The target is the archaeal large ribosomal subunit protein eL20, or possibly one domain of it. The site spans helices, strands and loops, mixing charged side chains with hydrophobic ones.

Target sequence: MSEIKIFRIIGNYMKNHKKYLFRKEVRALKEENALEKVLSQITSIGIFRRQISIQEIKEITLDEAQNYLIKELSE

The binder is an antibody Fv with a heavy chain (HC) and a light chain (LC), starting as: VH: QVQLQQPGAELVMPGASVKLSCKASGYRFTIFYMHWVKQRPGEGLEWIGEILPILDETNDNQKFKGKATLTVDKSSSTAYMQLSSLTSEDSAVYYCARTLDLFSAQGGMGYWGQGTSVTVSS VL: DIQMTQSPSSLSASLGGKVTITCKASQDIDDVLAWYQHKPGKGPRLLIHYASTLLPGIPSRFSGSGSGRDYSFSISNLEPVDIATYYCLQAYRRDTFGAGTKLELK

Modelled complex:
Amino acid sequence: MSEIKIFRIIGNYMKNHKKYLFRKEVRALKEENALEKVLSQITSIGIFRRQISIQEIKEITLDEAQNYLIKELSE
Amino acid sequence: QVQLQQPGAELVMPGASVKLSCKASGYRFTIFYMHWVKQRPGEGLEWIGEILPILDETNDNQKFKGKATLTVDKSSSTAYMQLSSLTSEDSAVYYCARTLDLFSAQGGMGYWGQGTSVTVSS
Amino acid sequence: DIQMTQSPSSLSASLGGKVTITCKASQDIDDVLAWYQHKPGKGPRLLIHYASTLLPGIPSRFSGSGSGRDYSFSISNLEPVDIATYYCLQAYRRDTFGAGTKLELK
Repeated sequence: MSEIKIFRIIGNYMKNHKKYLFRKEVRALKEENALEKVLSQITSIGIFRRQISIQEIKEITLDEAQNYLIKELSE
Repeated sequence: QVQLQQPGAELVMPGASVKLSCKASGYRFTIFYMHWVKQRPGEGLEWIGEILPILDETNDNQKFKGKATLTVDKSSSTAYMQLSSLTSEDSAVYYCARTLDLFSAQGGMGYWGQGTSVTVSS
Repeated sequence: DIQMTQSPSSLSASLGGKVTITCKASQDIDDVLAWYQHKPGKGPRLLIHYASTLLPGIPSRFSGSGSGRDYSFSISNLEPVDIATYYCLQAYRRDTFGAGTKLELK
């Protein structure tokens, strides 16, 4: 019945000649919603959206999730 | 193989509008920025704007506000640029270009169409 | 808006020689600068991004350097295929091309 999914988004951004990697797992109905959540988190620290490079956008299963809060909320 | 297909030429009347197309293939269309670039005869390259299809997000050169409108059709993997109120100043080659990197526009425009030559006749 | 001042507007150089093109930004662009080659009848070609990083397949005789607001692009051991117009592009915030440099061989 629930259509809530789990997405893993892996990416990076360059700032002051350094690469900063990030890995986020979020609950969302669609890939677009997951992207908005992750991008909003990163842009809140002053990073421009066009500055963010994405390596992976993937719907993942509960077993693949490594964030325990995501697992708890998705059960 | 990334491909960006543009019509070769458009002949249009002054005051009219034209909608230029850029048909993309060989990659996941929605998650890369698509750019548009103008070049008048004998002049340099000029950036018009960019669109990120999955978020329907545009960033535009203020010089082209009111002149150029960027849109996409996700189902056909096609980017569009509409030019309005055409004058001789709009006669140019217009390129579409995809960013090199997934989601980032800072890595540069890695893949280019061959351009559409727009001629605004009297 | 970030302005890019590219110099010179044109160059003549001999085969096997070296040329240098410069671009100055109106503000610090954190090395987010690219160099493009453009030949008539073809789409532009990305040569260098992030000021100094060559794209795969680009010959090492092309090089880029600089930081902050001041950037340089050089071609050594010039070949006939290098006849083109070259553009810098800042991609830090929105894109801005330099005015271009036409390269001709003597």

Numbering runs sequentially along each chain. Binder residues are marked HC or LC, and unmarked residues belong to the target. All structures and effects described here come from computational prediction rather than measurement.

Q: HC Phe103 rests against Leu35 and Ile54 of the target, and LC Asp95 forms a salt bridge with Arg50. Is predicted binding gained or reduced with HC F103Y and LC D95K?

A: Reduced, so the starting design stays. The tyrosine contacts Leu39, Ile52 and Ile54, while the lysine finds no lasting partner. Reversing a charge beside Arg50 is a likely cause, though the two substitutions are not separated here.

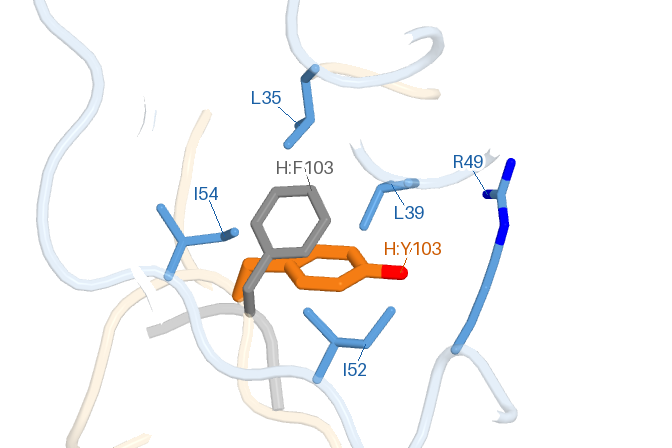
HC F103Y near Leu35, Leu39, Ile52 and Ile54, with the old side chain gray, the new one orange and target residues blue. Only one of the repeated predictions is pictured each time, with dashes for its possible hydrogen bonds; the text goes by what most predictions agree on, which may be fewer bonds.

Q: HC Ser104 hydrogen-bonds to the backbones of Arg50 and Ile52 and touches Ser53; HC Ala105 lies against Arg50, bonded backbone to backbone. How does HC S104Y with HC A105D fare against the starting design?

A: It is predicted to fare far worse. No reliable binding arrangement emerges, so new contacts cannot be assigned. Added bulk and charge together may disturb a loop that fits closely along the target's backbone.

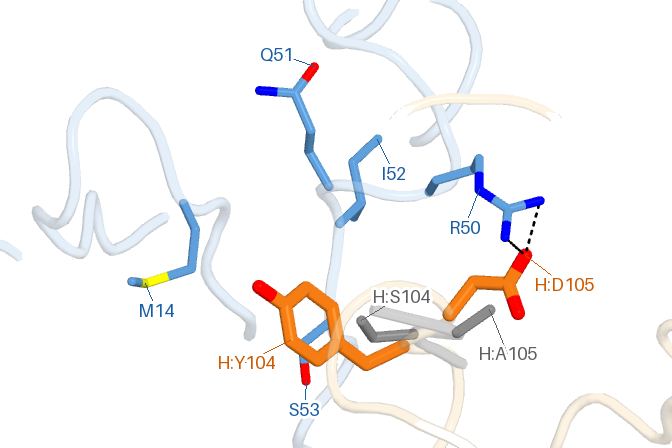
HC S104Y and HC A105D, with Arg50, Gln51, Ile52 and Ser53.

Q: HC Leu102 contacts Ile54 and Gln55, sharing a backbone hydrogen bond with the former, while HC Phe103 meets Leu35 and Ile54. Does the HC L102P, HC F103Y mutant hold on more tightly?

A: Seemingly not; its modelled grip stays similar, and it is not kept. Proline, which has no backbone NH to donate, only grazes Ile54. The tyrosine adds contact with Ile57 and a hydrogen bond to Glu31, so gains may offset losses.

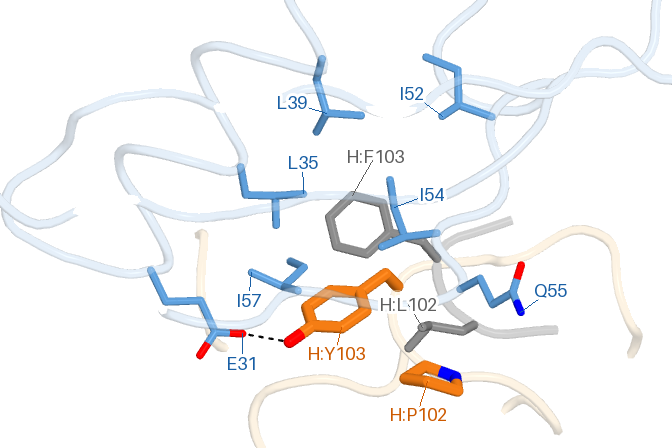
HC L102P and HC F103Y, with Glu31, Leu35, Ile54, Gln55 and Ile57.

Q: HC Ile54 sits against Glu32 and Leu35 on a target helix, and the backbone of LC Ala91 hydrogen-bonds to Arg50. Do HC I54T and LC A91P raise or lower predicted binding?

A: They lower it. Proline preserves the bond to Arg50, but threonine hardly reaches the helix. A smaller, more polar side chain probably covers Leu35 less well, although proline's stiffness could also contribute.

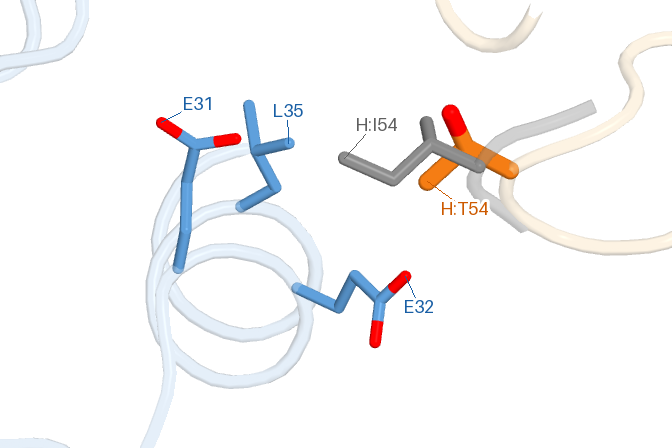
HC I54T beside Glu31, Glu32 and Leu35.

Q: HC Ser104 bonds to the Arg50 and Ile52 backbones, whereas LC Arg94 only brushes Arg50. How does HC S104W with LC R94Q compare with the best design so far?

A: It fares about equally in the prediction and is set aside. Tryptophan loses serine's hydrogen bonds but still lies against Ser53, and the glutamine remains peripheral. A new bond from the LC Arg93 backbone to Arg50 may help compensate.

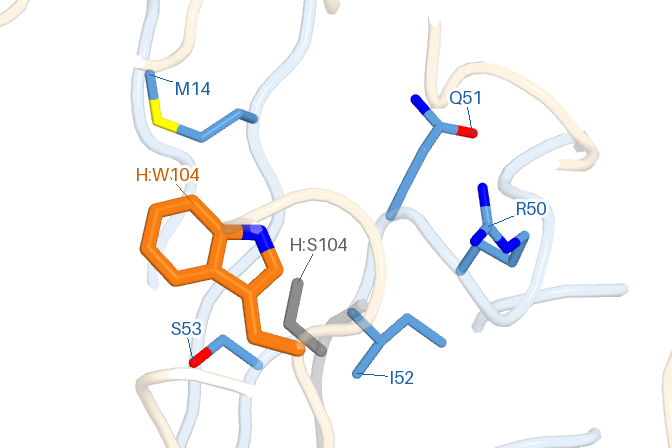
HC S104W with Arg50, Gln51, Ile52 and Ser53.

Q: In CDR-H2, HC Glu50 makes a salt bridge with Arg50, and HC Glu57 makes one with Arg49. Do HC E50Q and HC E57Y tighten the hold?

A: Seemingly not; the predicted grip loosens. Glutamine still hydrogen-bonds to Arg50, but the tyrosine makes no stable contact. Both charge pairs are gone, suggesting that these neighboring arginines prefer acidic partners to merely polar ones.

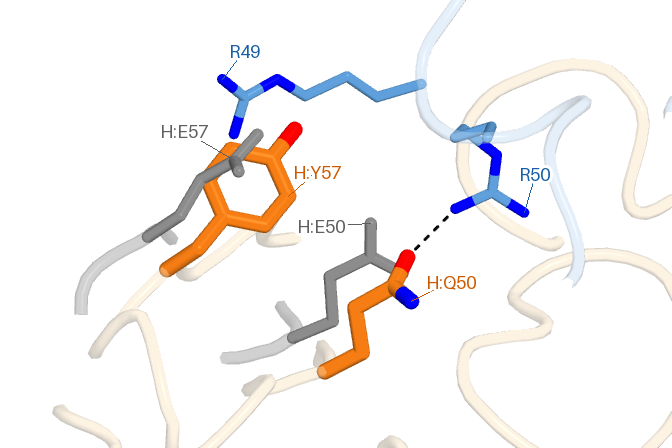
HC E50Q and HC E57Y with Arg49 and Arg50.

Q: In CDR-H3, HC Leu102 lies along Ile54 and Gln55, and HC Phe103 touches Leu35 and Ile54. Is binding expected to be gained or reduced with HC L102N and HC F103Y?

A: Gained, and both substitutions enter the best design so far. Asparagine hydrogen-bonds to the target's Ile54 backbone, tyrosine extends the packing to Ile57, and the LC Arg94 backbone bonds to Arg50. The same tyrosine brought no gain alongside proline, so asparagine is the better companion, perhaps because its amide suits a strand's exposed polar groups.

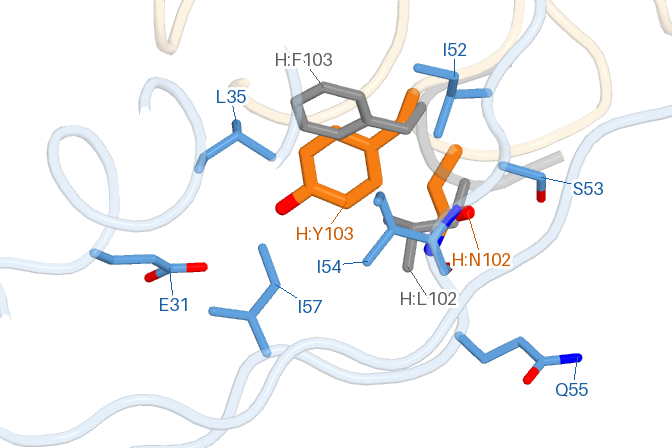
HC L102N and HC F103Y among Leu35, Ile54, Gln55 and Ile57.

Q: HC Leu55 now rests on Leu35, and LC Asp30 hydrogen-bonds to the Asn16 backbone. How does HC L55H with LC D30L fare against this updated design?

A: Far worse, by prediction. Histidine contacts Glu32 instead, and the new LC leucine only skims Asn16 and His17. Losing hydrophobic cover on the helix and a hydrogen bond elsewhere may add up, but their shares are unknown.

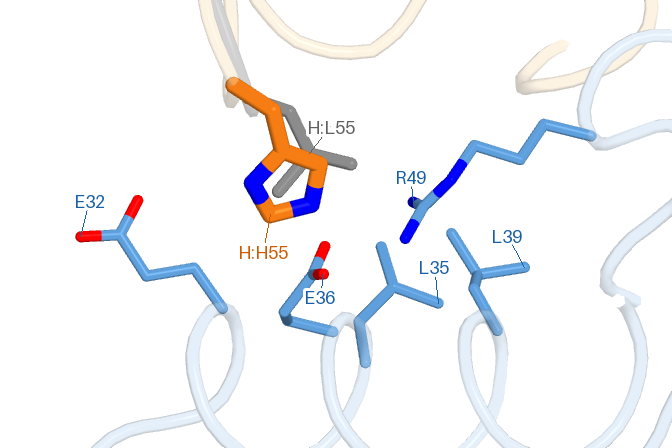
HC L55H near Glu32, Leu35 and Glu36.

Q: HC Glu50 pairs with Arg50, and LC Tyr92 leans on Phe48. Does the HC E50Q, LC Y92W mutant hold the target more tightly?

A: Seemingly not; its computed grip loosens greatly. The salt bridge becomes a hydrogen bond, the tryptophan meets Gln51 instead of Phe48, and Arg50 loses contacts with HC Tyr33 and HC Ser104. This second setback involving HC E50Q suggests the charge matters, though neither mutant isolates it.

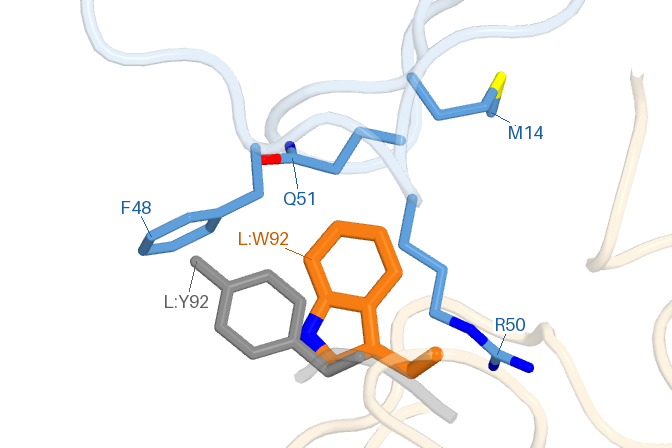
LC Y92W with Phe48, Arg50 and Gln51.

Q: HC Ser104 and LC Ala91 are small residues that both hydrogen-bond with Arg50, and the serine also touches Ser53. Is predicted binding gained or reduced with HC S104Y and LC A91W?

A: Sharply reduced. The binder shifts on the target: tryptophan contacts Gln51, the new tyrosine has no steady partner, and HC Tyr103 leaves Leu35 and Ile54. Two large rings at once probably crowd the region around Arg50.

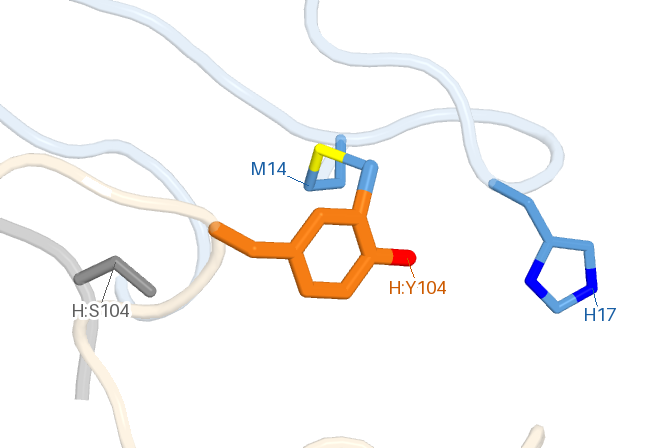
HC S104Y with Met14 and His17, the previous binder overlaid on the new pose.

Q: HC Asn102 bonds to the target's Ile54 backbone, and LC Tyr92 contacts Phe48. How does HC N102L with LC Y92D fare?

A: It is predicted to fare much worse than the best design so far. Leucine touches Ile54 without the hydrogen bond, and aspartate makes only faint contact with Arg50 and Gln51. Removing Phe48's aromatic neighbor plausibly hurts, and undoing the asparagine may add to the cost.

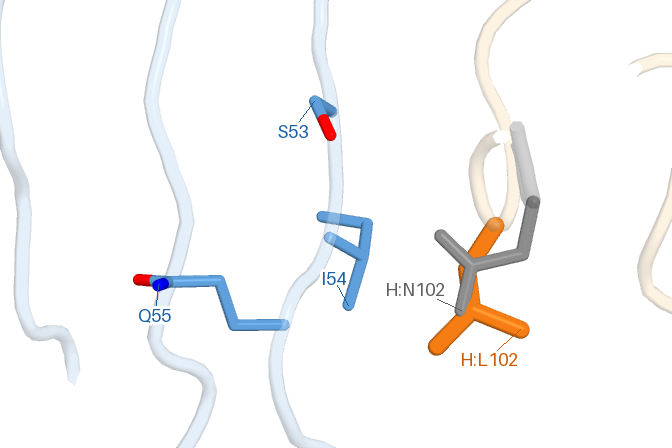
HC N102L beside Ser53, Ile54 and Gln55.

Q: HC Glu50 has its salt bridge to Arg50, which HC Asn59 scarcely reaches. Do HC E50Y and HC N59R give a firmer hold?

A: Seemingly not; the predicted grip is far weaker. The complex is too uncertain to read contacts from. Replacing an acid with a ring while adding a positive charge nearby probably makes this pocket inhospitable to Arg50.

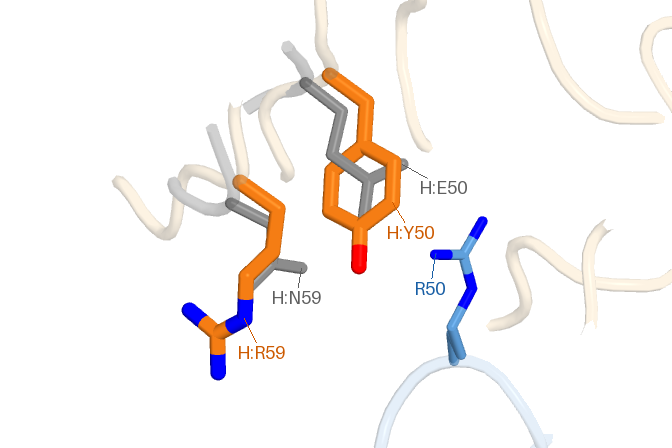
HC E50Y and HC N59R with Arg50.

Q: LC Arg93 lies against Phe48, and LC Arg94 bonds to Arg50 through its backbone. Is modelled binding gained or reduced with LC R93N and LC R94S?

A: Neither; it is essentially unchanged, and the arginines stay. Both contacts survive, suggesting that neither requires arginine. HC Asn102 loses its bond to the target's Ile54 without evident cost, so that bond alone may not explain the earlier gain.

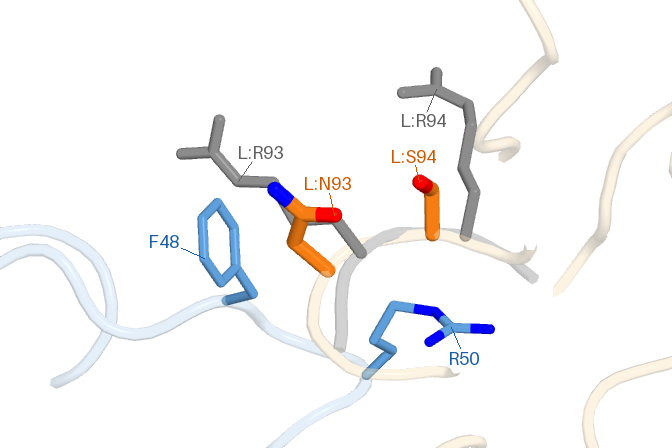
LC R93N and LC R94S with Phe48 and Arg50.

Q: In CDR-H1, HC Arg28 forms a salt bridge with Glu31, and HC Tyr33 flanks Arg50. How does HC R28L with HC Y33F compare with the best design so far?

A: It fares worse in the prediction. Phenylalanine keeps the contact with Arg50, but leucine has no consistent partner. The lost salt bridge is the likelier cause, though the missing hydroxyl cannot be ruled out.

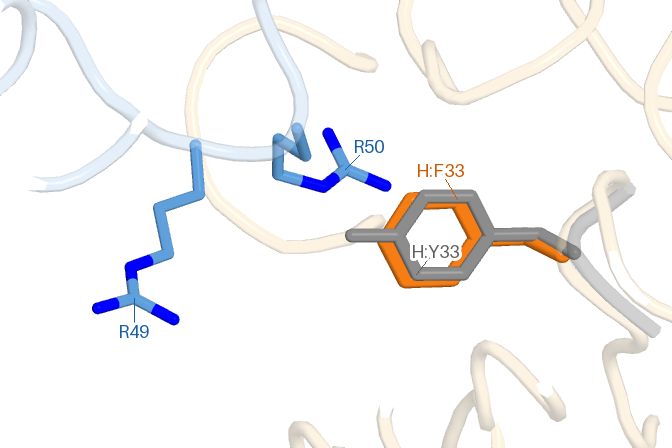
HC Y33F near Arg49 and Arg50.

Q: HC Ile54 touches Glu32, while HC Ser104 bonds to the Arg50 backbone and meets Ser53. Does the HC I54V, HC S104Y mutant hold on more tightly?

A: Seemingly not; its modelled grip slackens. Valine contacts Leu35, and tyrosine spreads across Arg50, Ile52 and Ser53. Serine's hydrogen bond disappears, as do those from HC Asn102 and LC Asp30, and the added packing may not repay the combined loss.

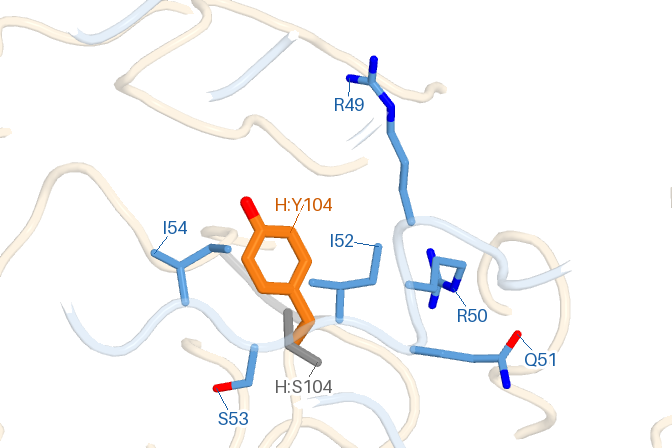
HC S104Y with Arg50, Ile52 and Ser53.

Q: HC Arg28 pairs with Glu31, and HC Leu55 covers Leu35. Does predicted binding rise or fall with HC R28Y and HC L55D?

A: It falls. The tyrosine finds no lasting contact, and the aspartate gains a salt bridge to Arg49 but sits close to Glu36. That repulsion, with the loss of both old contacts, probably outweighs the new charge pair.

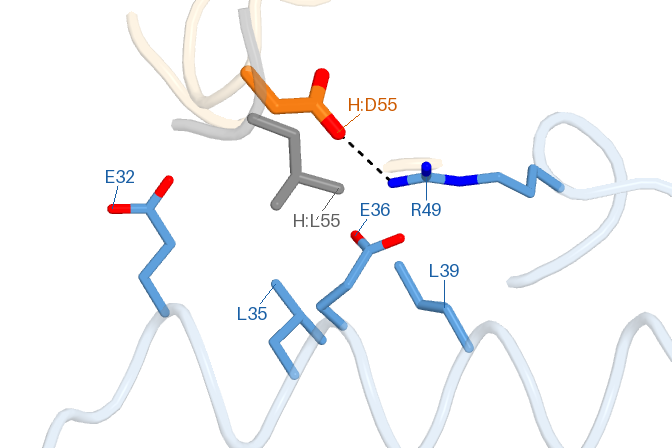
HC L55D among Leu35, Glu36 and Arg49.

Q: HC Tyr103 lies over Leu35, Ile54 and Ile57, and LC Asp30 bonds to the Asn16 backbone. How does the mutant with HC Y103W and LC D30E fare?

A: About equally, by prediction, so neither is kept. Tryptophan adds contact with Ser53, and glutamate also reaches the His17 backbone. These gains may be cancelled as HC Arg28 loses its salt bridge and HC Glu57 nears the like-charged Glu36.

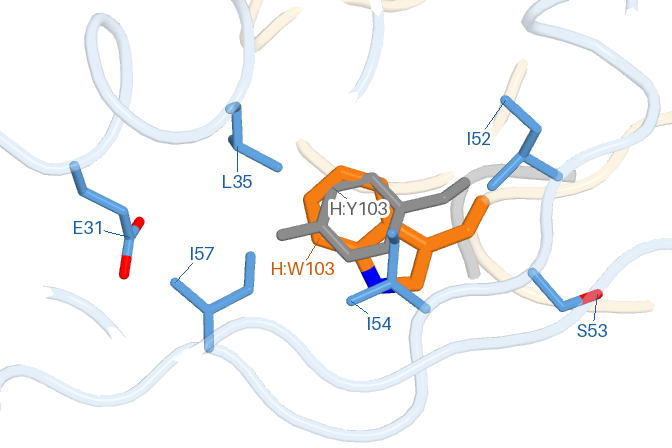
HC Y103W with Leu35, Ser53, Ile54 and Ile57.

Q: HC Tyr103 covers Leu35, Ile54 and Ile57, and the LC Ala91 backbone bonds to Arg50. Do HC Y103N and LC A91G tighten the hold?

A: Seemingly yes; the predicted grip is far tighter, and both are kept. The asparagine's backbone bonds to Ser53, and glycine retains the Arg50 bond. HC Ile31 now contacts the target's Ile54 and Ile57, while HC Arg28 bonds to the Ile57 backbone, although some hydrogen bonds elsewhere are lost. Smaller residues may let CDR-H1 settle against the strand, but neither substitution can be credited alone.

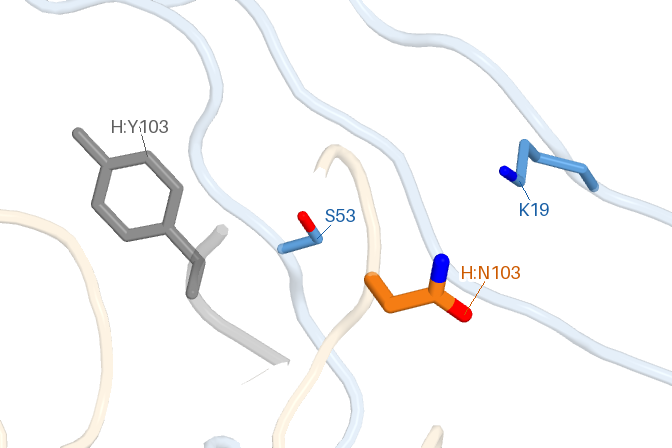
HC Y103N with Lys19 and Ser53, the previous binder overlaid on the new pose.

The best design overall carries HC L102N, HC F103N and LC A91G. It is predicted to bind far better than the start, with a confidently modelled interface.

Final sequence: VH: QVQLQQPGAELVMPGASVKLSCKASGYRFTIFYMHWVKQRPGEGLEWIGEILPILDETNDNQKFKGKATLTVDKSSSTAYMQLSSLTSEDSAVYYCARTLDNNSAQGGMGYWGQGTSVTVSS VL: DIQMTQSPSSLSASLGGKVTITCKASQDIDDVLAWYQHKPGKGPRLLIHYASTLLPGIPSRFSGSGSGRDYSFSISNLEPVDIATYYCLQGYRRDTFGAGTKLELK

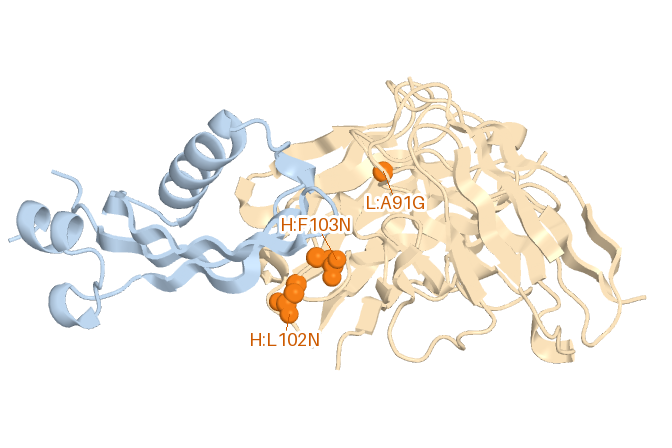
The final complex, with the target pale blue, the binder pale orange and side chains that differ from the start as orange spheres.

Q: What does this target want from a binder?

A: The predictions favor an interface built around Arg50: acids at HC 50 and LC 95, an aromatic ring at HC 33, and backbone hydrogen bonds from HC 105 and LC 91. Around it, they favor HC Arg28 facing Glu31, HC Glu57 facing Arg49, LC Tyr92 against Phe48, and aliphatic side chains at HC 31, 54 and 55 over the patch formed by Leu35, Ile54 and Ile57. Compact polar residues at HC 102 to 104, together with glycine at LC 91, do best, and a ring at HC 103 is dispensable.

Because substitutions come in pairs, these individual preferences remain inferences. The predictions tolerate change at LC 93 and 94, and even tryptophan at HC 104 in one pairing, yet every mutant with tyrosine at HC 104 does worse. They also argue against removing the acids around Arg50, crowding it with several large side chains, giving up HC Arg28, or making HC 54 and 55 polar.